Researcher: What surface does this binder cover on its target?

Modeller: A largely hydrophobic, helical patch edged with polar and basic residues, on a signal transduction protein with CBS domains from Gammaproteobacteria. The structures are computed, so every effect on binding is a prediction, not a measurement.

Researcher: The target sequence is: MESIKVADYMHRKIVTLSPKMTLTGALKVLLDNQLTGAPVVDAHGMLAGFISEQDMIKRLLSASYHNSEFSYVSDLMRTEVLTVAPDDSVVEIAQMMAQQKPKIYPVCLDDRVVGIIDRHDIMRAIYNHLSKNHNVI

The starting minibinder, of 68 residues, is: MSPRERRRRQRRRRRQRRELLRRARAARRAGDPARPTALLFELLAVADAAIDDDEVFNEALEAIVEFL

The predicted pose of the binder on its target:
Amino acid sequence: MESIKVADYMHRKIVTLSPKMTLTGALKVLLDNQLTGAPVVDAHGMLAGFISEQDMIKRLLSASYHNSEFSYVSDLMRTEVLTVAPDDSVVEIAQMMAQQKPKIYPVCLDDRVVGIIDRHDIMRAIYNHLSKNHNVI
Amino acid sequence: MSPRERRRRQRRRRRQRRELLRRARAARRAGDPARPTALLFELLAVADAAIDDDEVFNEALEAIVEFL
């Protein structure tokens, strides 16, 4: 069986966030880059967490009702993050998506974030695989 | 679109996906390589149209992966 590698479809130019960013600043970064989520990396480039646009909007909406103080990415980010490796199979990620529903996966090598892969990347990889194999699997 | 119309549309799409999967599995058992590939492209189109609908997207993707 031929393996479709994460490394061949991942985005290597990644937008990352810092734990020390404010939520409004982090949300602006996501919106300006048309992203729905991003990995959070520490000063050493190591994965510290993951945060989504949806999570930030929900928190900011709640803060508006309760006059809450400033919140930071570290206050809201998920610290248990499902990641993948460059040598992982895209098919295995598709299986995880069908079962576990993360839409975006940080690609890590030795806990360093080296890329990101999402639903569009998975779709593109499967399409290319089907198109190249004489429409036969 | 009303909630009733949305539910009716979702039930139709679920039936369509199950029928596509049944046809793909039957074509695979019959040894027709062209049919599974064509049905897989149809499932990709369903997944693409539903990329923001987690349930529909994941179900279509599950069906695709089963044949990979």

What does Leu44 to Val do in the binder's second helix?

Modeller: Predicted affinity is about the same, so leucine stays. Leucine lies against the target's Ile126 and Tyr127, while the shorter valine meets Met123 instead, apparently trading one hydrophobic contact for another.

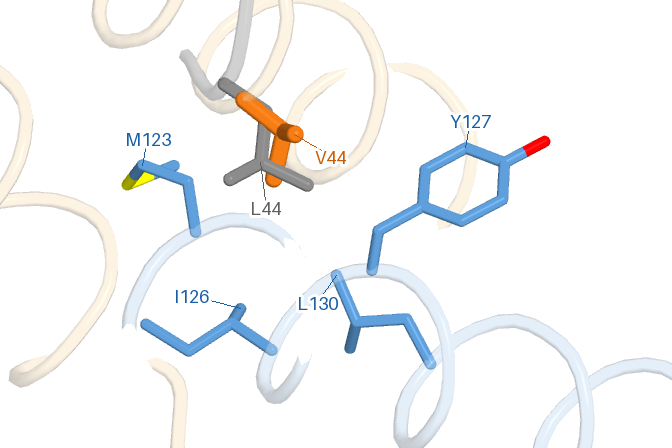
Leu44 to Val, with the old side chain gray, the new one orange, and target Met123, Ile126, Tyr127 and Leu130 blue. Each close-up shows one of several predicted models, with close polar atoms joined by dashes; a bond that most other predictions lack is treated as absent in the text.

Researcher: And Pro33 to Glu, Leu40 to Gln and Phe57 to Ile together?

Modeller: The modelled interface deteriorates sharply, leaving no reliable pose. Pro33 has no steady target contact, but Leu40 covers target Leu130, and Phe57, in the third helix, rests on target Arg119 and Met123. Lost hydrophobic packing is plausible, though no single edit can be blamed.

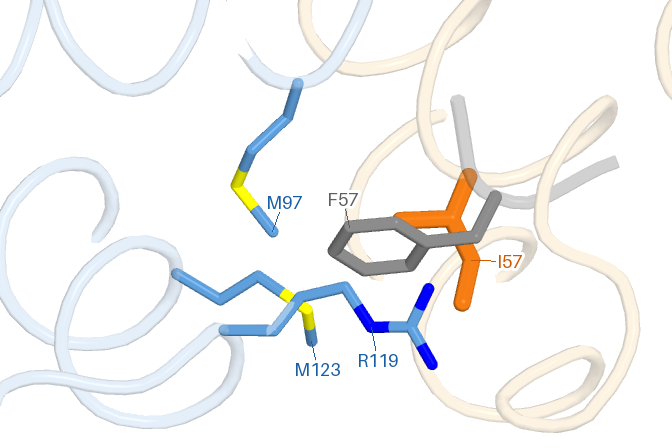
Phe57 to Ile, with target Met97, Arg119 and Met123.

Researcher: What about Ala47 to Arg, in the second helix?

Modeller: Predicted affinity falls steeply. Alanine's methyl group sits against target Met123, and the mutant cannot be placed with confidence. A long, charged side chain probably does not fit there.

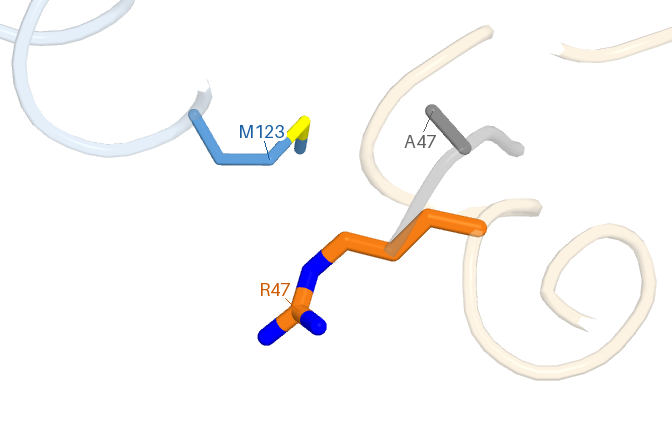
Ala47 to Arg, laid onto the earlier design's pose, with target Met123.

Researcher: How does Leu40 to Phe fare?

Modeller: It comes out behind in the prediction. Leucine's contact with target Leu130 gives way to an uncertain pose. Phenylalanine is also hydrophobic, so its bulk or flat shape may be the difficulty.

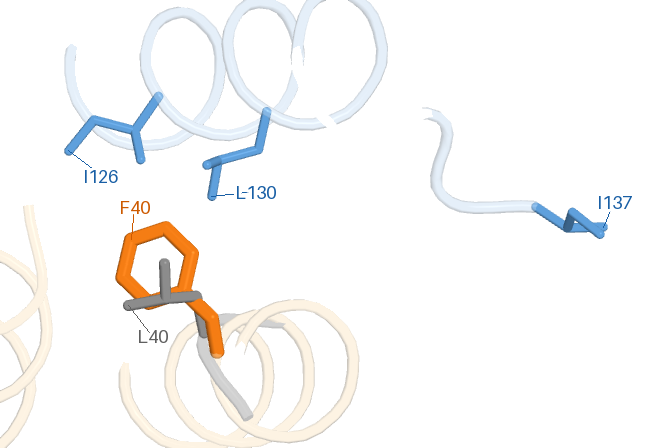
Leu40 to Phe, with target Ile126, Leu130 and Ile137.

Researcher: And Val65 to Asp, in the third helix?

Modeller: The predicted effect is strongly negative. Valine nestles against target Ala94 and Gln95, whereas aspartate yields no dependable pose. Burying a carboxylate there would likely strip away its water with little in return.

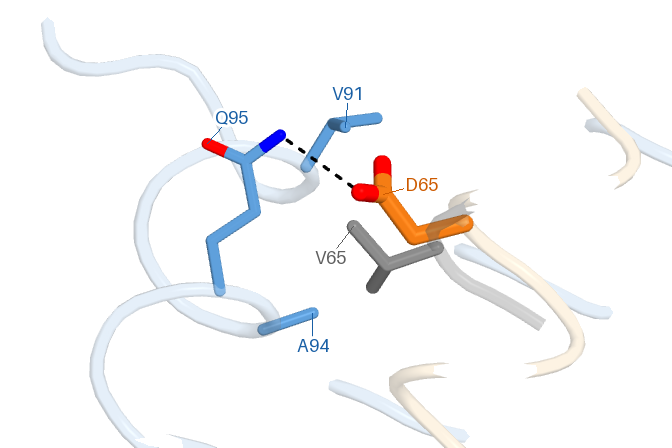
Val65 to Asp, with target Val91, Ala94 and Gln95.

Researcher: What about Val65 to Leu?

Modeller: The modelled interface improves, and this becomes the best design so far. Leucine meets the same target residues, Ala94 and Gln95, and its extra carbon may fill the space better. Elsewhere, binder Leu44 gains target Leu130, while binder Glu62 and Ile64 lose their packing against the target.

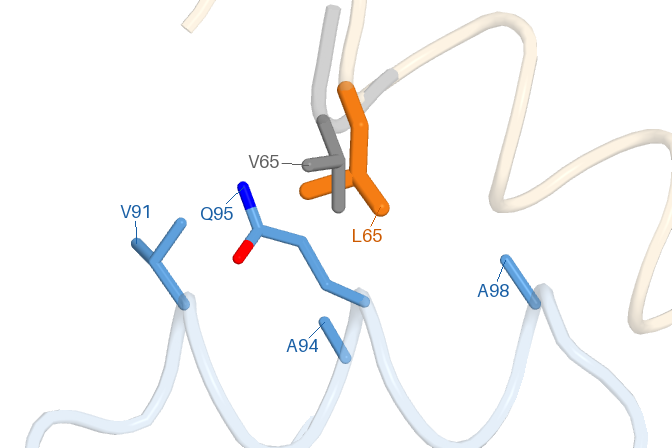
Val65 to Leu, with target Val91, Ala94, Gln95 and Ala98.

Researcher: From there, what do Leu44 to Phe, Asp54 to Asn and Leu65 to Lys do?

Modeller: Predicted affinity falls a long way, and the pose becomes unreliable. The edits enlarge a residue lodged among target Met123, Ile126, Tyr127 and Leu130, remove the loop charge paired with target Lys103 and Arg119, and put a charge beside target Ala94. Any of these could contribute.

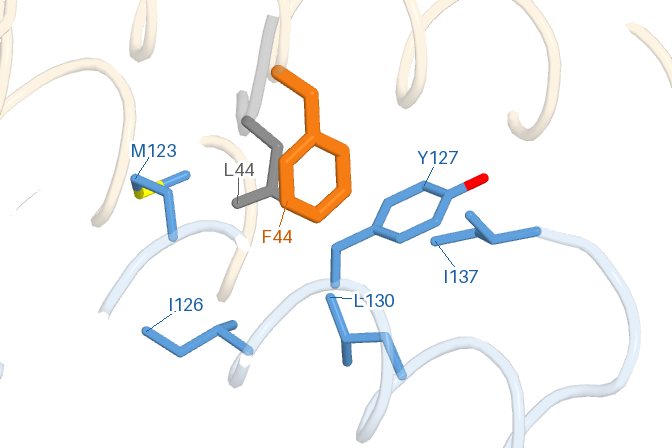
Leu44 to Phe, with target Met123, Ile126, Tyr127 and Leu130.

Researcher: And Asn58 to Pro, early in the third helix?

Modeller: Predicted affinity rises, so Pro58 joins Leu65 in the best design so far. Asparagine hydrogen-bonds to target Arg119 and the Met97 backbone. Proline gives those up, keeps target Ala98 and adds Gln100. In the binder's loop, Asp52 and Asp53 gain backbone hydrogen bonds to target Lys103 and Arg119 respectively, although Asp54 loses its salt bridge to Arg119. Proline often suits a helix's first turn, and its rigidity may settle the neighbouring loop.

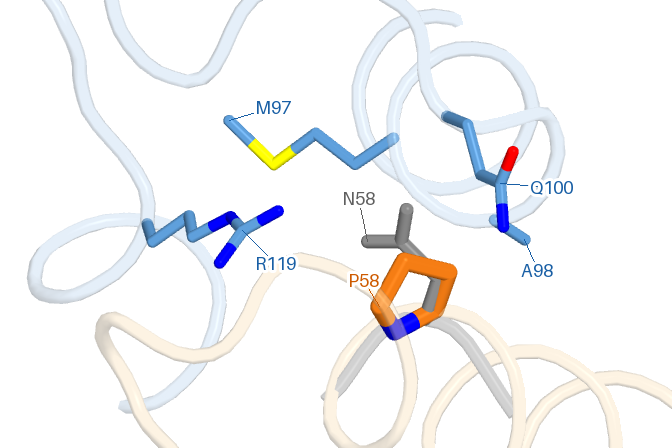
Asn58 to Pro, with target Met97, Ala98, Gln100 and Arg119.

Researcher: What does Ala49 to Glu do in the second helix?

Modeller: The prediction is essentially level, and alanine stays. Neither side chain makes steady contact with the target, although binder Thr37 picks up target His134.

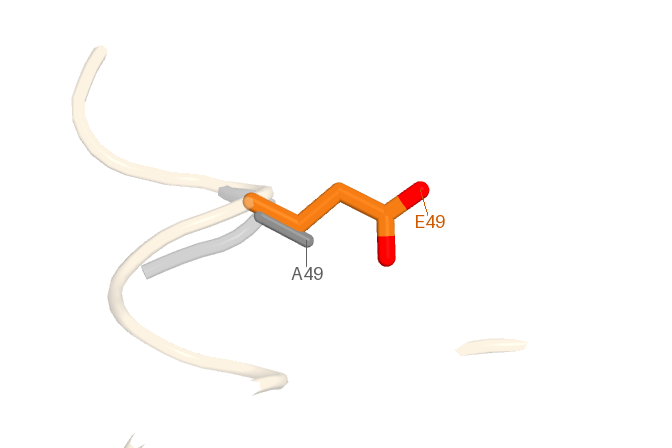
Ala49 to Glu, with no target residue close enough to draw.

Researcher: How about Arg35 to Leu, Phe57 to Glu and Pro58 to Val?

Modeller: That mutant comes out far behind in the prediction, with no trustworthy pose. Arg35 ordinarily touches target Val136, Phe57 covers target Arg119 and Met123, and Pro58 meets target Ala98 and Gln100. Swapping the aromatic ring for a charge may be costly, but the effects cannot be separated.

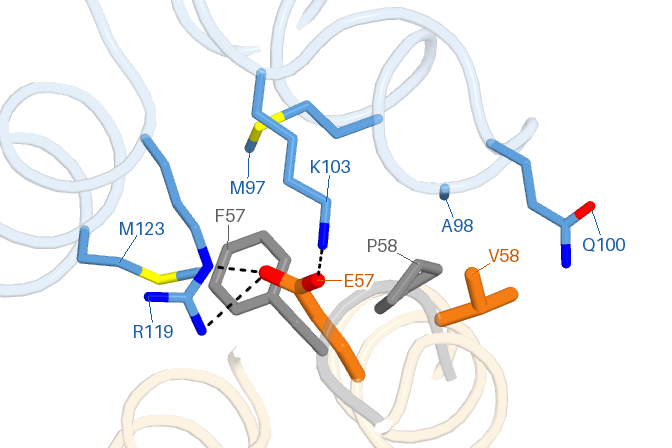
Phe57 to Glu and Pro58 to Val, with target Ala98, Gln100, Arg119 and Met123.

Researcher: And Pro58 to Gln?

Modeller: The predicted effect is negative. Glutamine still reaches target Ala98 and Gln100, but binder Asp53 loses its backbone hydrogen bond to target Arg119, even as binder Asp54 regains that salt bridge. Binder Leu68 also leaves target Met1. This fits the idea that proline helps through backbone shape.

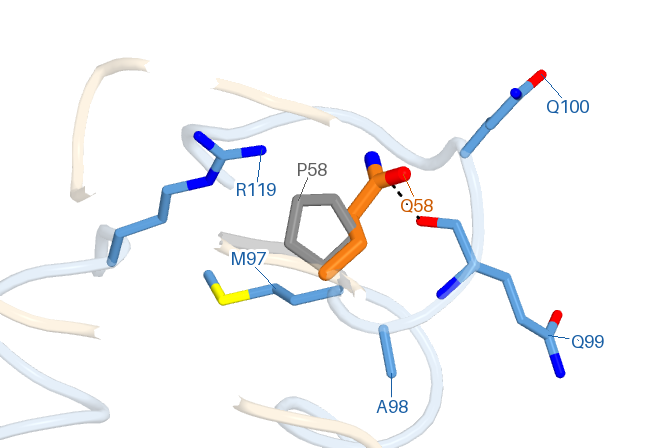
Pro58 to Gln, with target Ala98, Gln100 and Arg119.

Researcher: What happens with Arg35 to Phe, Ile51 to Asn and Pro58 to Trp?

Modeller: The modelled interface deteriorates badly, and the binder's placement is uncertain. Ile51, in the loop, lies against target Arg119 and His120, with a backbone hydrogen bond to the arginine. Making it polar could weaken that packing, while the new rings could crowd target Val136 and Ala98. Their shares are unknown.

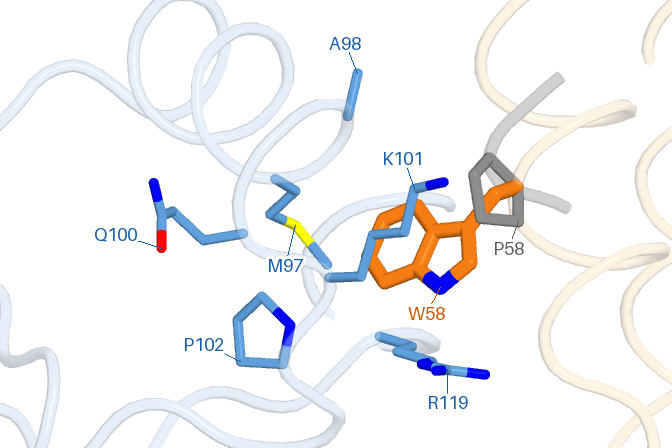
Pro58 to Trp, with target Met97, Ala98, Gln100 and Arg119.

Researcher: And Ala60 to Val, in the third helix?

Modeller: Predicted affinity holds about steady, so the edit is not kept. Neither residue consistently touches the target. Binder Asp54 recovers its salt bridge to target Arg119, without evident benefit.

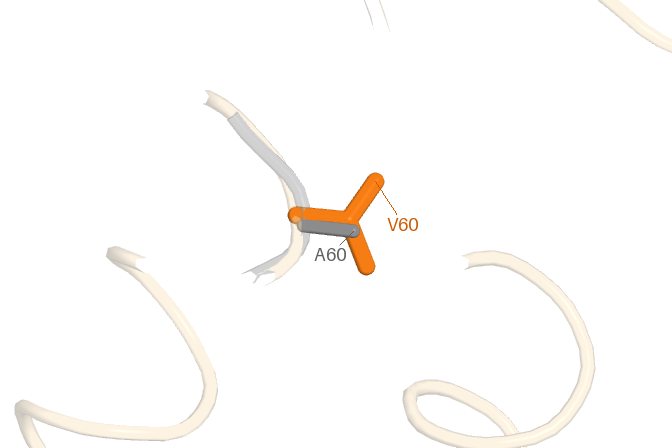
Ala60 to Val, with no target residue near enough to show.

Researcher: What about Asp53 to Tyr, in the loop?

Modeller: Predicted affinity falls sharply. Aspartate's backbone hydrogen-bonds to target Arg119, and with tyrosine no convincing pose emerges. A backbone contact alone does not explain this; the small, acidic side chain may support the loop's shape or complement the nearby positive charge.

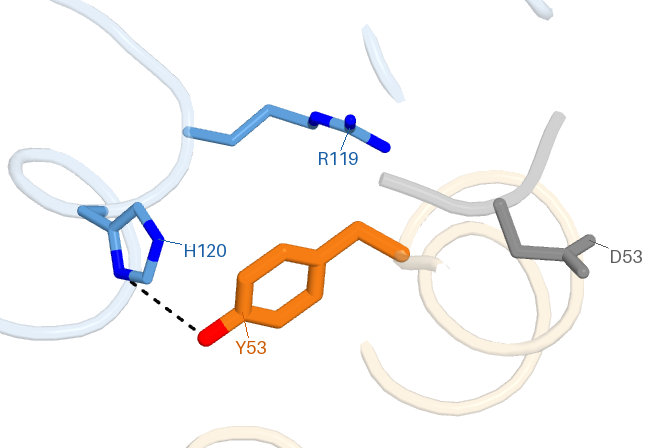
Asp53 to Tyr, with target Arg119 and His120.

Researcher: How does Phe41 to Leu fare in the second helix?

Modeller: It comes out roughly even in the prediction, and phenylalanine stays. The ring contacts target Tyr127, Leu130 and Ile137, whereas leucine meets Val136, and binder Leu44 loses target Met123 and Ile126. The contacts do not explain why this costs so little.

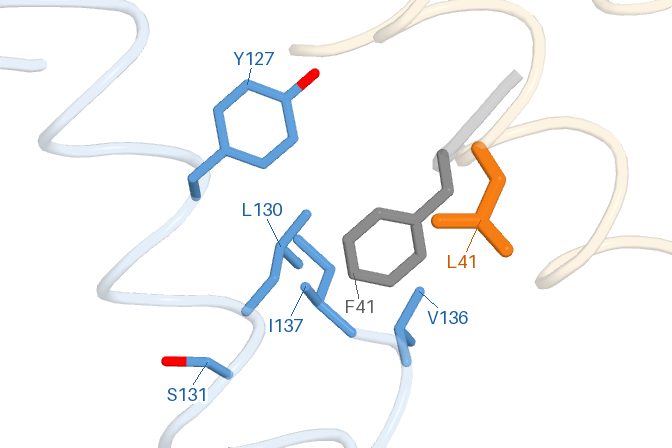
Phe41 to Leu, with target Tyr127, Leu130, Val136 and Ile137.

Researcher: And Pro58 to Leu?

Modeller: The predicted effect is large and negative. Proline's fit against target Ala98 and Gln100 gives way to an unresolved pose. Hydrophobicity alone seems insufficient: leucine lacks proline's backbone constraint and the hydrogen-bonding ability of asparagine or glutamine.

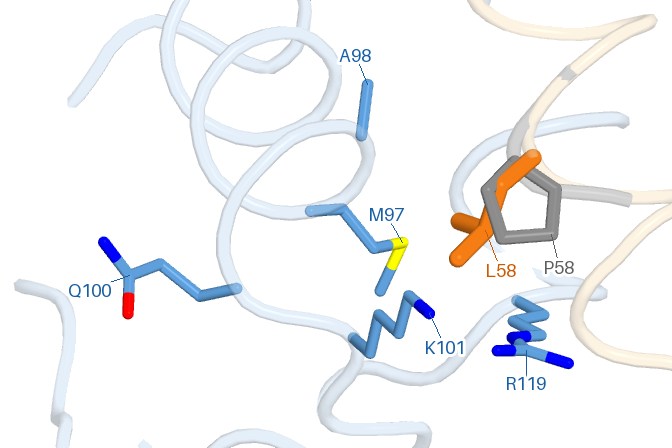
Pro58 to Leu, with target Met97, Ala98, Gln100 and Arg119.

Researcher: What do Ala50 to Asp, Asp53 to Glu and Phe57 to Glu do together?

Modeller: The modelled interface deteriorates greatly, without a credible pose. All three sit by target Arg119: Ala50 grazes it, Asp53 bonds to it through the backbone, and Phe57 lies against it. Extra negative charge apparently cannot replace that fit, though no edit is isolated.

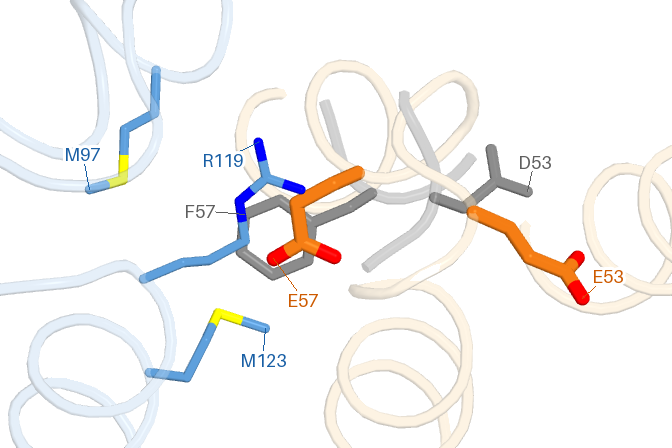
Phe57 to Glu and Asp53 to Glu, with target Met97, Arg119 and Met123.

Researcher: And Leu65 to Ala?

Modeller: It comes out far behind in the prediction. Leucine covers target Ala94 and Gln95, but alanine only brushes Gln95, and binder Pro58 loses target Gln100. A methyl group is probably too short to span the gap.

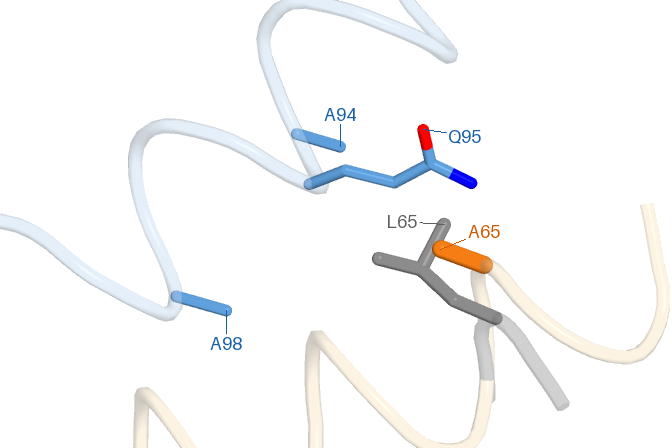
Leu65 to Ala, with target Ala94, Gln95 and Ala98.

Researcher: What about Pro36 to Val, Ala49 to Glu and Glu62 to Ala?

Modeller: Predicted affinity rises greatly, and all three are kept. The contacts do not explain it: binder positions 36 and 49 have no steady target contact before or after, and position 62 only skims target Ala98 either way. Removing proline may steady the second helix, and removing glutamate may spare a charge at the interface's edge. Ala49 to Glu is neutral alone, which points toward the other edits or the combination.

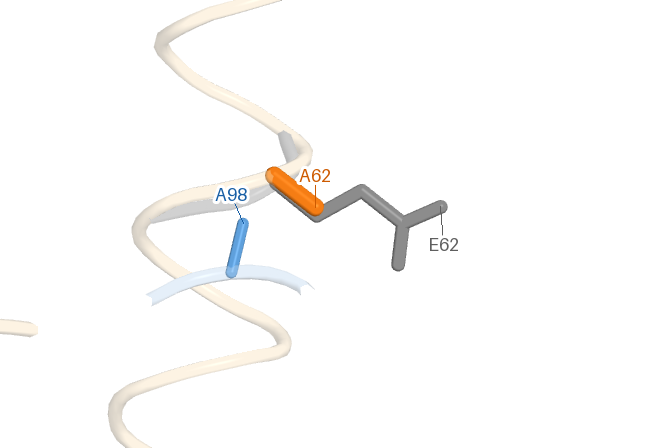
Glu62 to Ala, with target Ala98.

Researcher: Which design is best overall?

Modeller: That mutant, which is far ahead of the start in the prediction. It carries Val36, Glu49, Pro58, Ala62 and Leu65, and its sequence is: MSPRERRRRQRRRRRQRRELLRRARAARRAGDPARVTALLFELLAVADEAIDDDEVFPEALAAILEFL

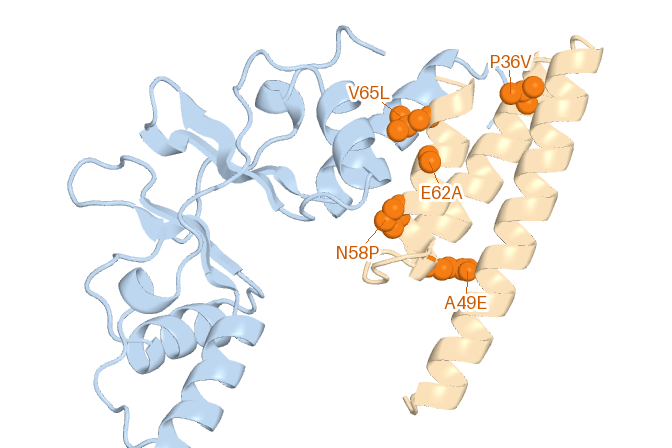
The whole final complex, with the target pale blue, the binder pale orange and side chains that differ from the start as orange spheres.

Researcher: So what does this target want from a binder?

Modeller: The predictions favor two helices with hydrophobic faces, joined by an acidic loop. On the binder's second helix, Leu40, Phe41, Leu44 and a small Ala47 cover target Met123, Ile126, Tyr127 and Leu130, with somewhat smaller hydrophobic residues tolerated at 41 or 44. Binder Ile51 and Phe57 pack around target Arg119, though their edits come only in combinations. The loop's Asp52 to Asp54 engage target Lys103 and Arg119 through backbone hydrogen bonds and a salt bridge.

On the third helix, the predictions favor proline at 58 and leucine at 65, which join Leu61 over the target's Ala94 to Gln100 stretch. Val36, Glu49 and Ala62 are favored as a set. The predictions argue against arginine at 47, phenylalanine at 40, tyrosine at 53, glutamine or especially leucine at 58, and an acidic or very small side chain at 65.